Student: The target is peroxynitrite isomerase 1 from Actinomycetota: MVAPVPLHPDVVALAPLLGVWVGEGTGEYPTVPSFAYTEEITFGHVGKPFLSYVQRTRAADDGRPLHSETGYVRSPAPHCVEWILAHPTGITEILEGILERIVTGEGDTLRIDVESTAVGRSASAKEVSAVGRTIELAGDTLTYSVRMAAVGMPLQHHLSAVLHRA

The starting minibinder is: GSAEFTESELAEIDELFNAMIEEAESSGSSGSSSSDRGFRALQRFVQRFARRNGLSASEARAALRKLMRAFRRRYDESRRRRYFDDDDSQ

Structure prediction before any mutation:
């Protein structure tokens, strides 16, 4: 078969994200009961100046599908990250923010801290007005938190998870 | 917040953005501490700005994100001036 393509120079700083991540998370919001989920995330590339991103979750209690999303991650300038997402619920997000490498005594941590600059909604979608995401990656552990402003609620914590490289 | 940059703060931001561009253009390798000097100086600038204006940690991070959006636009303009109509056409 064809040899793997080289990673595009613009996204070399994102290379630690590449691969498959599996783990568990919890969700909460004032309008719904708290819940737990399992998750699979895949970051890939085709040698262009972006990574692909695919995610899905299942309820921890019975395994039913909960949520999925897909999109792309870009780094068009040093220390910058953009994350473009589509949700099957009729929502799109353009998130922008900071990419940094934090050197510690135990190794490097990659940190991504973004907030939405645009949230799109189809006519039938629920109201989501803002999203923020923080992702930290150290070695084979990826953690994230998601903040959301939706359905009349201000921006506040919604999801957090810990995933490990599969 | 409603905090605004002073004239001298705007001039400092401009110098920091230029330094970050120069570091990116002269480096080619990622991750070295010398290639990050401008970015770390921008982070320190934001911390000083936050202290002067009483901003929370969350507000300081938001200010940094906003500055990085401005930096990205500056960086994109810098690349266009150095290259004859590069690969960004649709």
């Amino acid at each position: 078969m064809v040899a793997p393509v080289p990673l595009h120079p613009d996204v070399v700083a994102l290379a630690p994200l590449l691969g498959v991540w599996v783990g568990e998370g919890t969700g909460e919001y004032p309008t719904v009961p708290s819940f737990a989920y399992t998750e699979e995330i895949t970051f890939g590339h085709v040698g262009k100046p972006f990574l692909s991103y695919v995610q899905r979750t299942r309820a921890a209690d019975d395994g039913r599908p909960l949520h999925s999303e897909t999109g792309y991650v870009r780094s068009p300038a040093p220390h910058c990250v953009e994350w473009i997402l589509a949700h099957p619920t009729g929502i799109t997000e353009i998130l922008e923010g900071i990419l940094e490498r934090i050197v510690t005594g135990e190794g490097d941590t990659l940190r991504i801290d973004v907030e939405s600059t645009a949230v799109g909604r189809s006519a039938s979608a629920k109201e989501v007005s803002a999203v923020g995401r923080t992702i930290e990656l150290a070695g084979d552990t990826l953690t994230y938190s998601v903040r959301m402003a939706a359905v009349g609620m201000p921006l506040q914590h919604h999801l957090s998870a810990v995933l490990h490289r599969a | 917040g409603s905090a605004e940059f002073t004239e001298s703060e705007l001039a400092e931001i401009d110098e920091l953005f230029n330094a970050m561009i120069e570091e990116a253009e002269s480096s080619g390798s990622s991750g070295s501490s010398s290639s990050d000097r401008g970015f770390r100086a921008l982070q320190r600038f934001v911390q000083r700005f936050a202290r002067r204006n009483g901003l929370s940690a969350s507000e300081a991070r938001a200010a940094l994100r906003k500055l990085m959006r401005a930096f990205r636009r500056r960086y994109d303009e810098s690349r266009r001036r150095r290259y004859f109509d590069d690969d960004d056409s649709q």

All structures are computed rather than measured, and each change in binding reflects how a prediction model rates that variant's interface. What does M68L do in the binder's third helix?

Tutor: Predicted binding is stronger, and this becomes the parent sequence. Methionine rests against the target's H79 and C80. Leucine keeps both and reaches I98 too, although binder F39 loses its own contact with I98. The branched side chain may fit this largely nonpolar patch better.

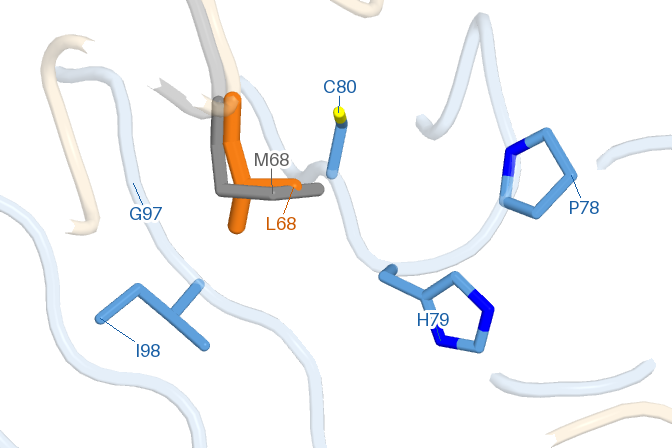
M68L near target H79, C80 and I98, with the old side chain gray, the new one orange and target residues blue. Only one of the repeated predictions is pictured each time, with dashes for its possible hydrogen bonds; the text counts only contacts that most of the models share.

Student: What about D36N in helix 2, with R61M and L68Y in helix 3?

Tutor: That scores far below the parent sequence and is dropped. Binder residue 36 stays at the fringe. M61 trades arginine's salt bridges to target E100 and D113 for packing against D113, while Y68 touches the same residues as leucine. Tyrosine may be too bulky there, but this round cannot separate the mutations.

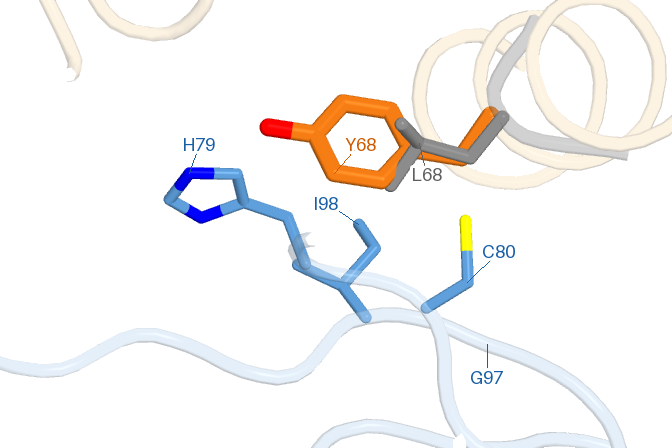
L68Y beside target H79, C80, G97 and I98.

Student: And R61M combined with G31F in a loop and R72A in helix 3?

Tutor: Predicted affinity is higher, so all three are kept. Glycine has no steady partner, whereas F31 lies against target A13, L99, R101 and L110, plausibly giving the loop a hydrophobic anchor. M61 gives up the salt bridges, but packs against target I98 and D113 and removes a positive charge near R111. A72 only grazes target P76 and A77, where arginine packs, and binder R40 gains bonds to target E100 and R101. The credit belongs to the set.

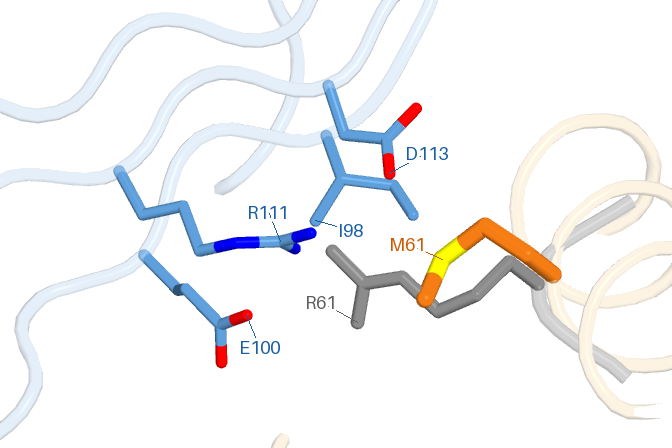
R61M among target I98, E100, R111 and D113.

Student: How does F31M with L68A fare?

Tutor: The pair is predicted to be harmless but no improvement, so the parent sequence stays. Of the ring's target partners, M31 retains only A13, and A68 merely brushes C80, G97 and I98. The contacts don't explain why so much lost packing is tolerated.

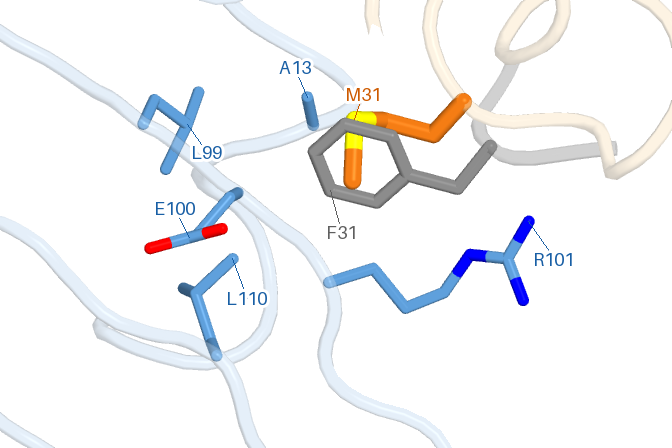
F31M with target A13, L99, R101 and L110.

Student: Suppose L68A comes with the loop mutation S30P instead?

Tutor: That is predicted to be advantageous, and both join the parent sequence. A68 again gives up leucine's packing, and P30 just reaches target P78, where serine has no steady contact. Meanwhile, binder F31 gains target D10, S75 and P76. Proline restricts the backbone and may steer the ring into this site, though the smaller residue at 68 could contribute.

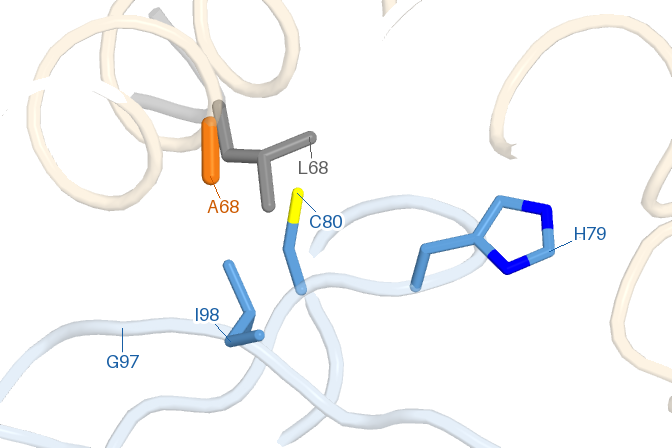
L68A facing target H79, C80, G97 and I98.

Student: What happens with L67I and R74A in helix 3?

Tutor: Predicted binding is weaker, and neither is kept. Neither position touches the target steadily, before or after, yet binder F31 loses target D10, S75 and P76. The effect looks indirect, perhaps through altered packing within the binder.

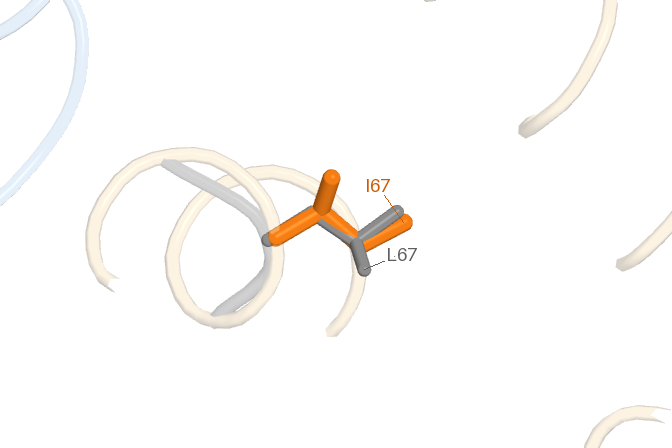
L67I, with no target residue close enough to draw.

Student: How about F31Y, with F39I in helix 2 and R79G in helix 3?

Tutor: The combination is predicted to be very damaging and is discarded. The pose shifts, and Y31 leaves target D10 and the S75 to P78 stretch for A13. I39 holds target H79 but loses I98, and G79 cannot make arginine's salt bridge to target D10. Glycine also tends to destabilize helices, so there are several plausible causes.

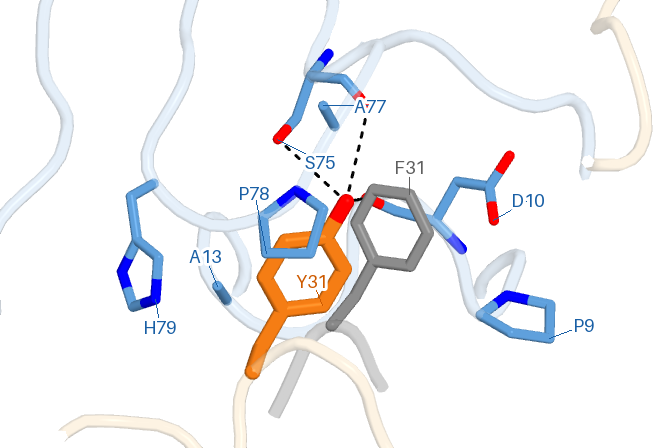
F31Y with target D10, A13, S75, A77 and P78.

Student: What do Q43R in helix 2 and L64F and R79Y in helix 3 do?

Tutor: Predicted affinity is much lower, leaving the parent sequence in place. R43 replaces a hydrogen bond to target E100 with a salt bridge and touches I98, while F64 adds target H79 to leucine's contact with I98. However, Y79 loses the bridge to target D10, the pose moves, and binder F31 slips off target S75 and P76. The local gains apparently fail to offset the wider disruption.

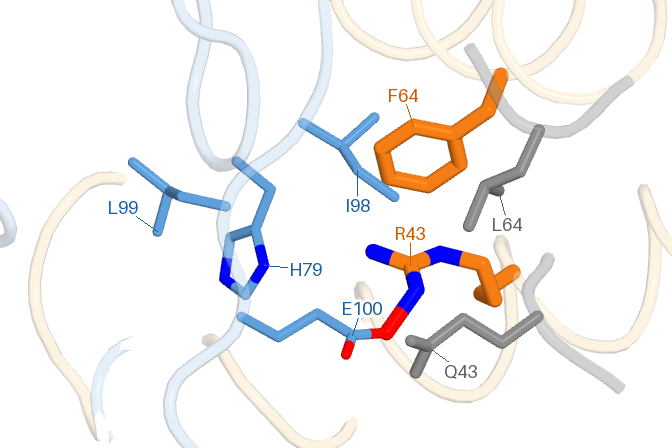
Q43R and L64F near target H79, I98 and E100.

Student: And S34E in the loop with D76Q in helix 3?

Tutor: They score about level with the parent sequence and are not adopted. Neither original residue has a steady target partner. E34 skims target R101 and Q76 forms a hydrogen bond to the backbone of target P76. Such polar contacts may gain little because they compete with water.

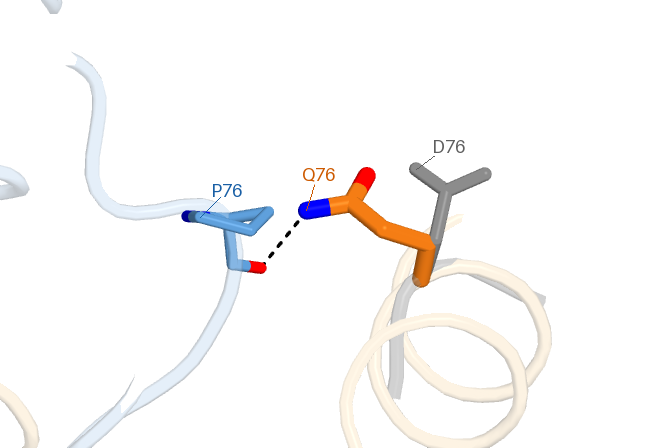
Binder mutation D76Q beside target P76.

Student: What does the loop mutation S29D do alone?

Tutor: It is predicted to be tolerated, with no clear gain, so serine stays. The position goes from no steady contact to a glancing one with target V12, which offers the charge no partner.

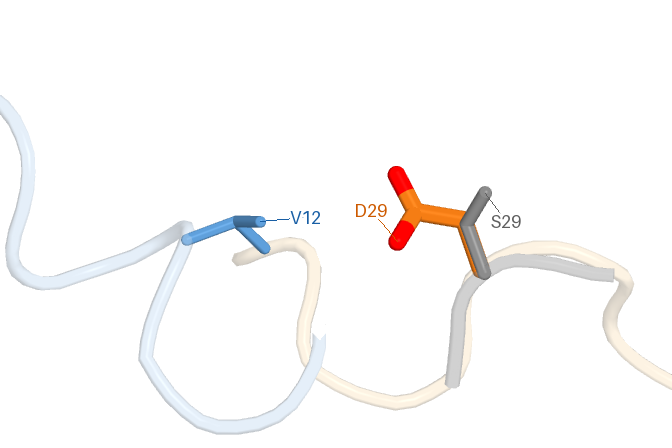
S29D near target V12.

Student: What about P30V together with A68L?

Tutor: This pair is predicted to be harmful and is set aside. V30 packs more fully against target P78 than proline does, and L68 regains target H79, C80 and I98. But binder F31 exchanges target D10, S75 and P76 for A13 and L99. This suggests that the ring's placement matters more than the added packing.

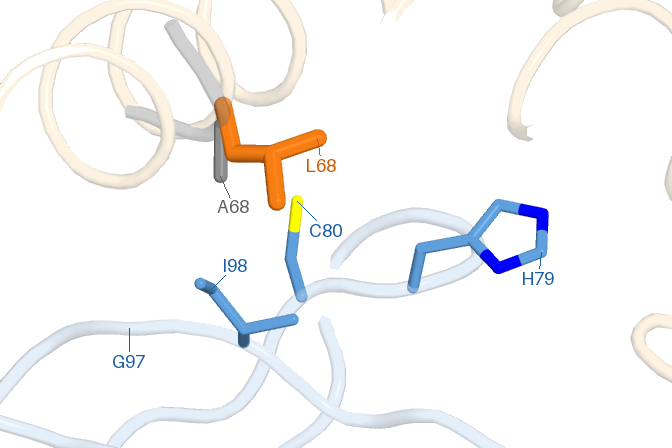
A68L next to target H79, C80, G97 and I98.

Student: How does P30D do with Y75I in helix 3?

Tutor: It scores far below the parent sequence, which stands. D30 loses proline's light touch on target P78. Tyrosine at 75 spans target A77 and P78, whereas isoleucine reaches only A77. Binder F31 also loses target D10, S75 and P76, so the hold on this target loop appears to loosen in two places.

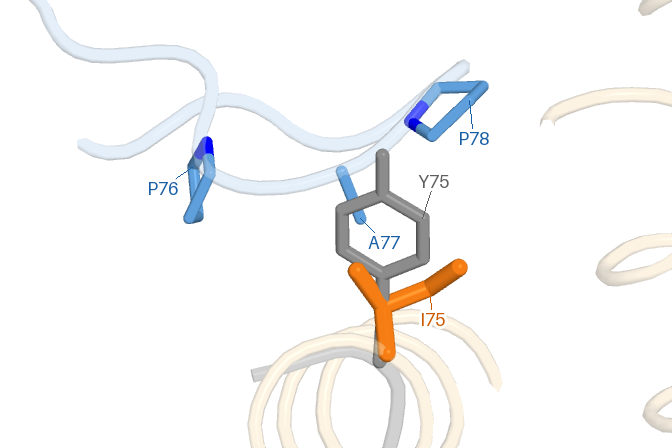
Y75I beside target P76, A77 and P78.

Student: And S89D, in the binder's tail?

Tutor: Predicted binding is essentially unchanged, and the mutation is not kept. Neither serine nor aspartate makes steady contact with the target.

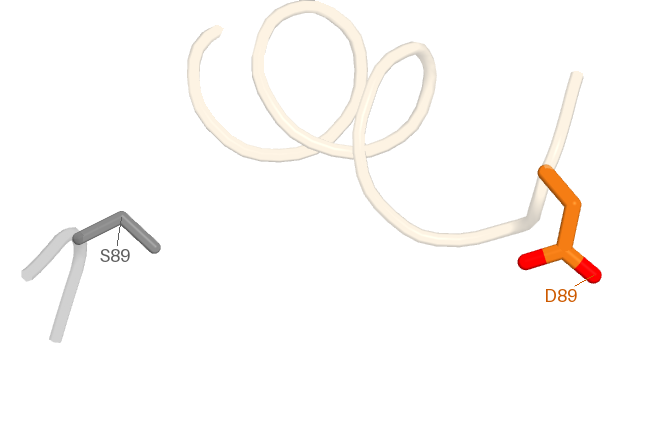
S89D, with the old binder laid onto the new pose and no target residue close enough to draw.

Student: What comes of R40Y in helix 2, with R65G and A72S in helix 3?

Tutor: Predicted binding is far weaker, and the set is rejected. The variant cannot be placed reliably on the target, so its contacts are unknown. In the parent sequence, R40 has no steady partner and A72 sits against target P76 and C80. R65 lies along target G97, V114 and E115 and forms salt bridges with D113 and E115. Losing that side chain and putting glycine in a helix is the likeliest cause, though it is not isolated.

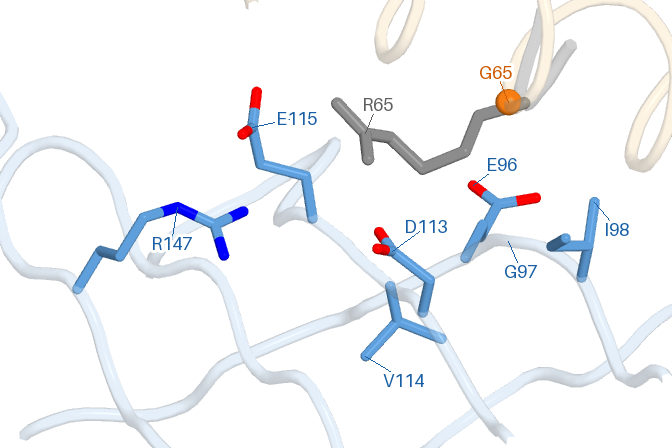
R65G, with the variant laid onto the earlier design's pose, near target G97, D113, V114 and E115.

Student: What if F31Y is paired with F39Q?

Tutor: Predicted affinity is much lower, so both phenylalanines stay. Y31 keeps target D10, A77 and P78 but loses S75 and P76. Q39 keeps target H79 and adds E100 and a hydrogen bond to the R101 backbone, but loses I98. Both mutations add polarity where a plain ring may fit better, and either could be responsible.

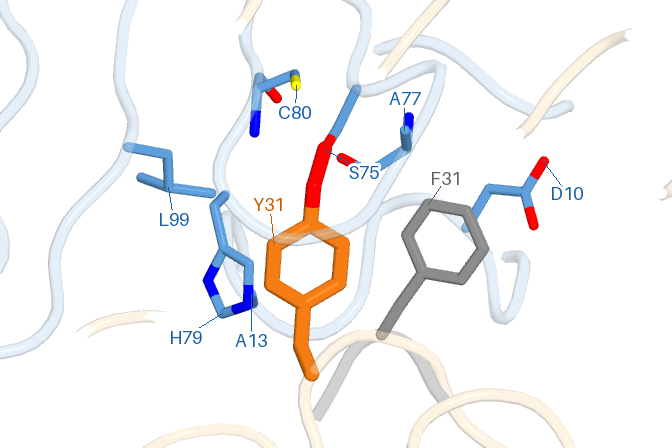
F31Y among target D10, A13, S75 and A77.

Student: And Y75M by itself?

Tutor: It is predicted to be very harmful, and tyrosine is retained. Like isoleucine, methionine touches target A77 but misses P78. Binder A72 also loses target P76, and although binder F71 picks up P78, that does not compensate. This round isolates position 75 and suggests that the flat aromatic ring matters, as such rings stack well against proline.

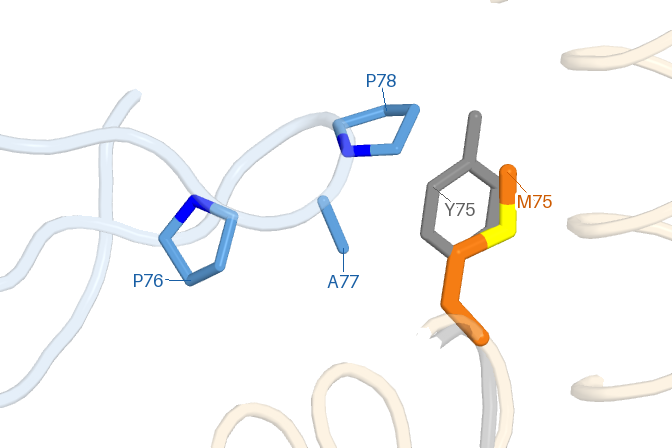
Y75M alongside target P76, A77 and P78.

Student: Which design comes out best overall?

Tutor: The one from round five, which scores far above the start and has a confidently predicted interface. It carries S30P, G31F, R61M, M68A and R72A: GSAEFTESELAEIDELFNAMIEEAESSGSPFSSSSDRGFRALQRFVQRFARRNGLSASEAMAALRKLARAFARRYDESRRRRYFDDDDSQ

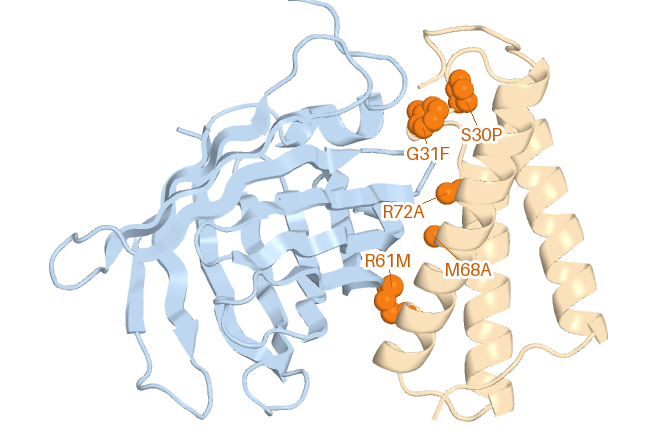
The final complex, with the target pale blue, the binder pale orange and side chains that differ from the start as orange spheres.

Student: So what does this target want from a binder?

Tutor: The predictions favor aromatic rings against the target loop from S75 to H79, supplied by binder F31, F39 and Y75. The evidence is cleanest for Y75, since the others change only in combinations. Beside that loop, target I98 is covered by the binder's nonpolar F39, M61 and L64. Polar contacts surround this packing: binder R65 pairs with target D113 and E115, binder R79 with target D10, and binder Q43 with target E100.

Binder position 68 depends on context. Leucine scores above methionine, but alanine with P30 scores above leucine with either serine or valine at 30, possibly because of where F31 settles.

The predictions argue against replacing the ring at 75 with an aliphatic side chain. With less certainty about individual mutations, they also disfavor more polar residues at 31 and 39, removing the arginines at 65 and 79, and bulky rings at 64 or 68. Extra acidic residues at the fringe bring no predicted gain, and changes that pull F31 away from target S75 and P76 are disfavored even when they add contacts elsewhere.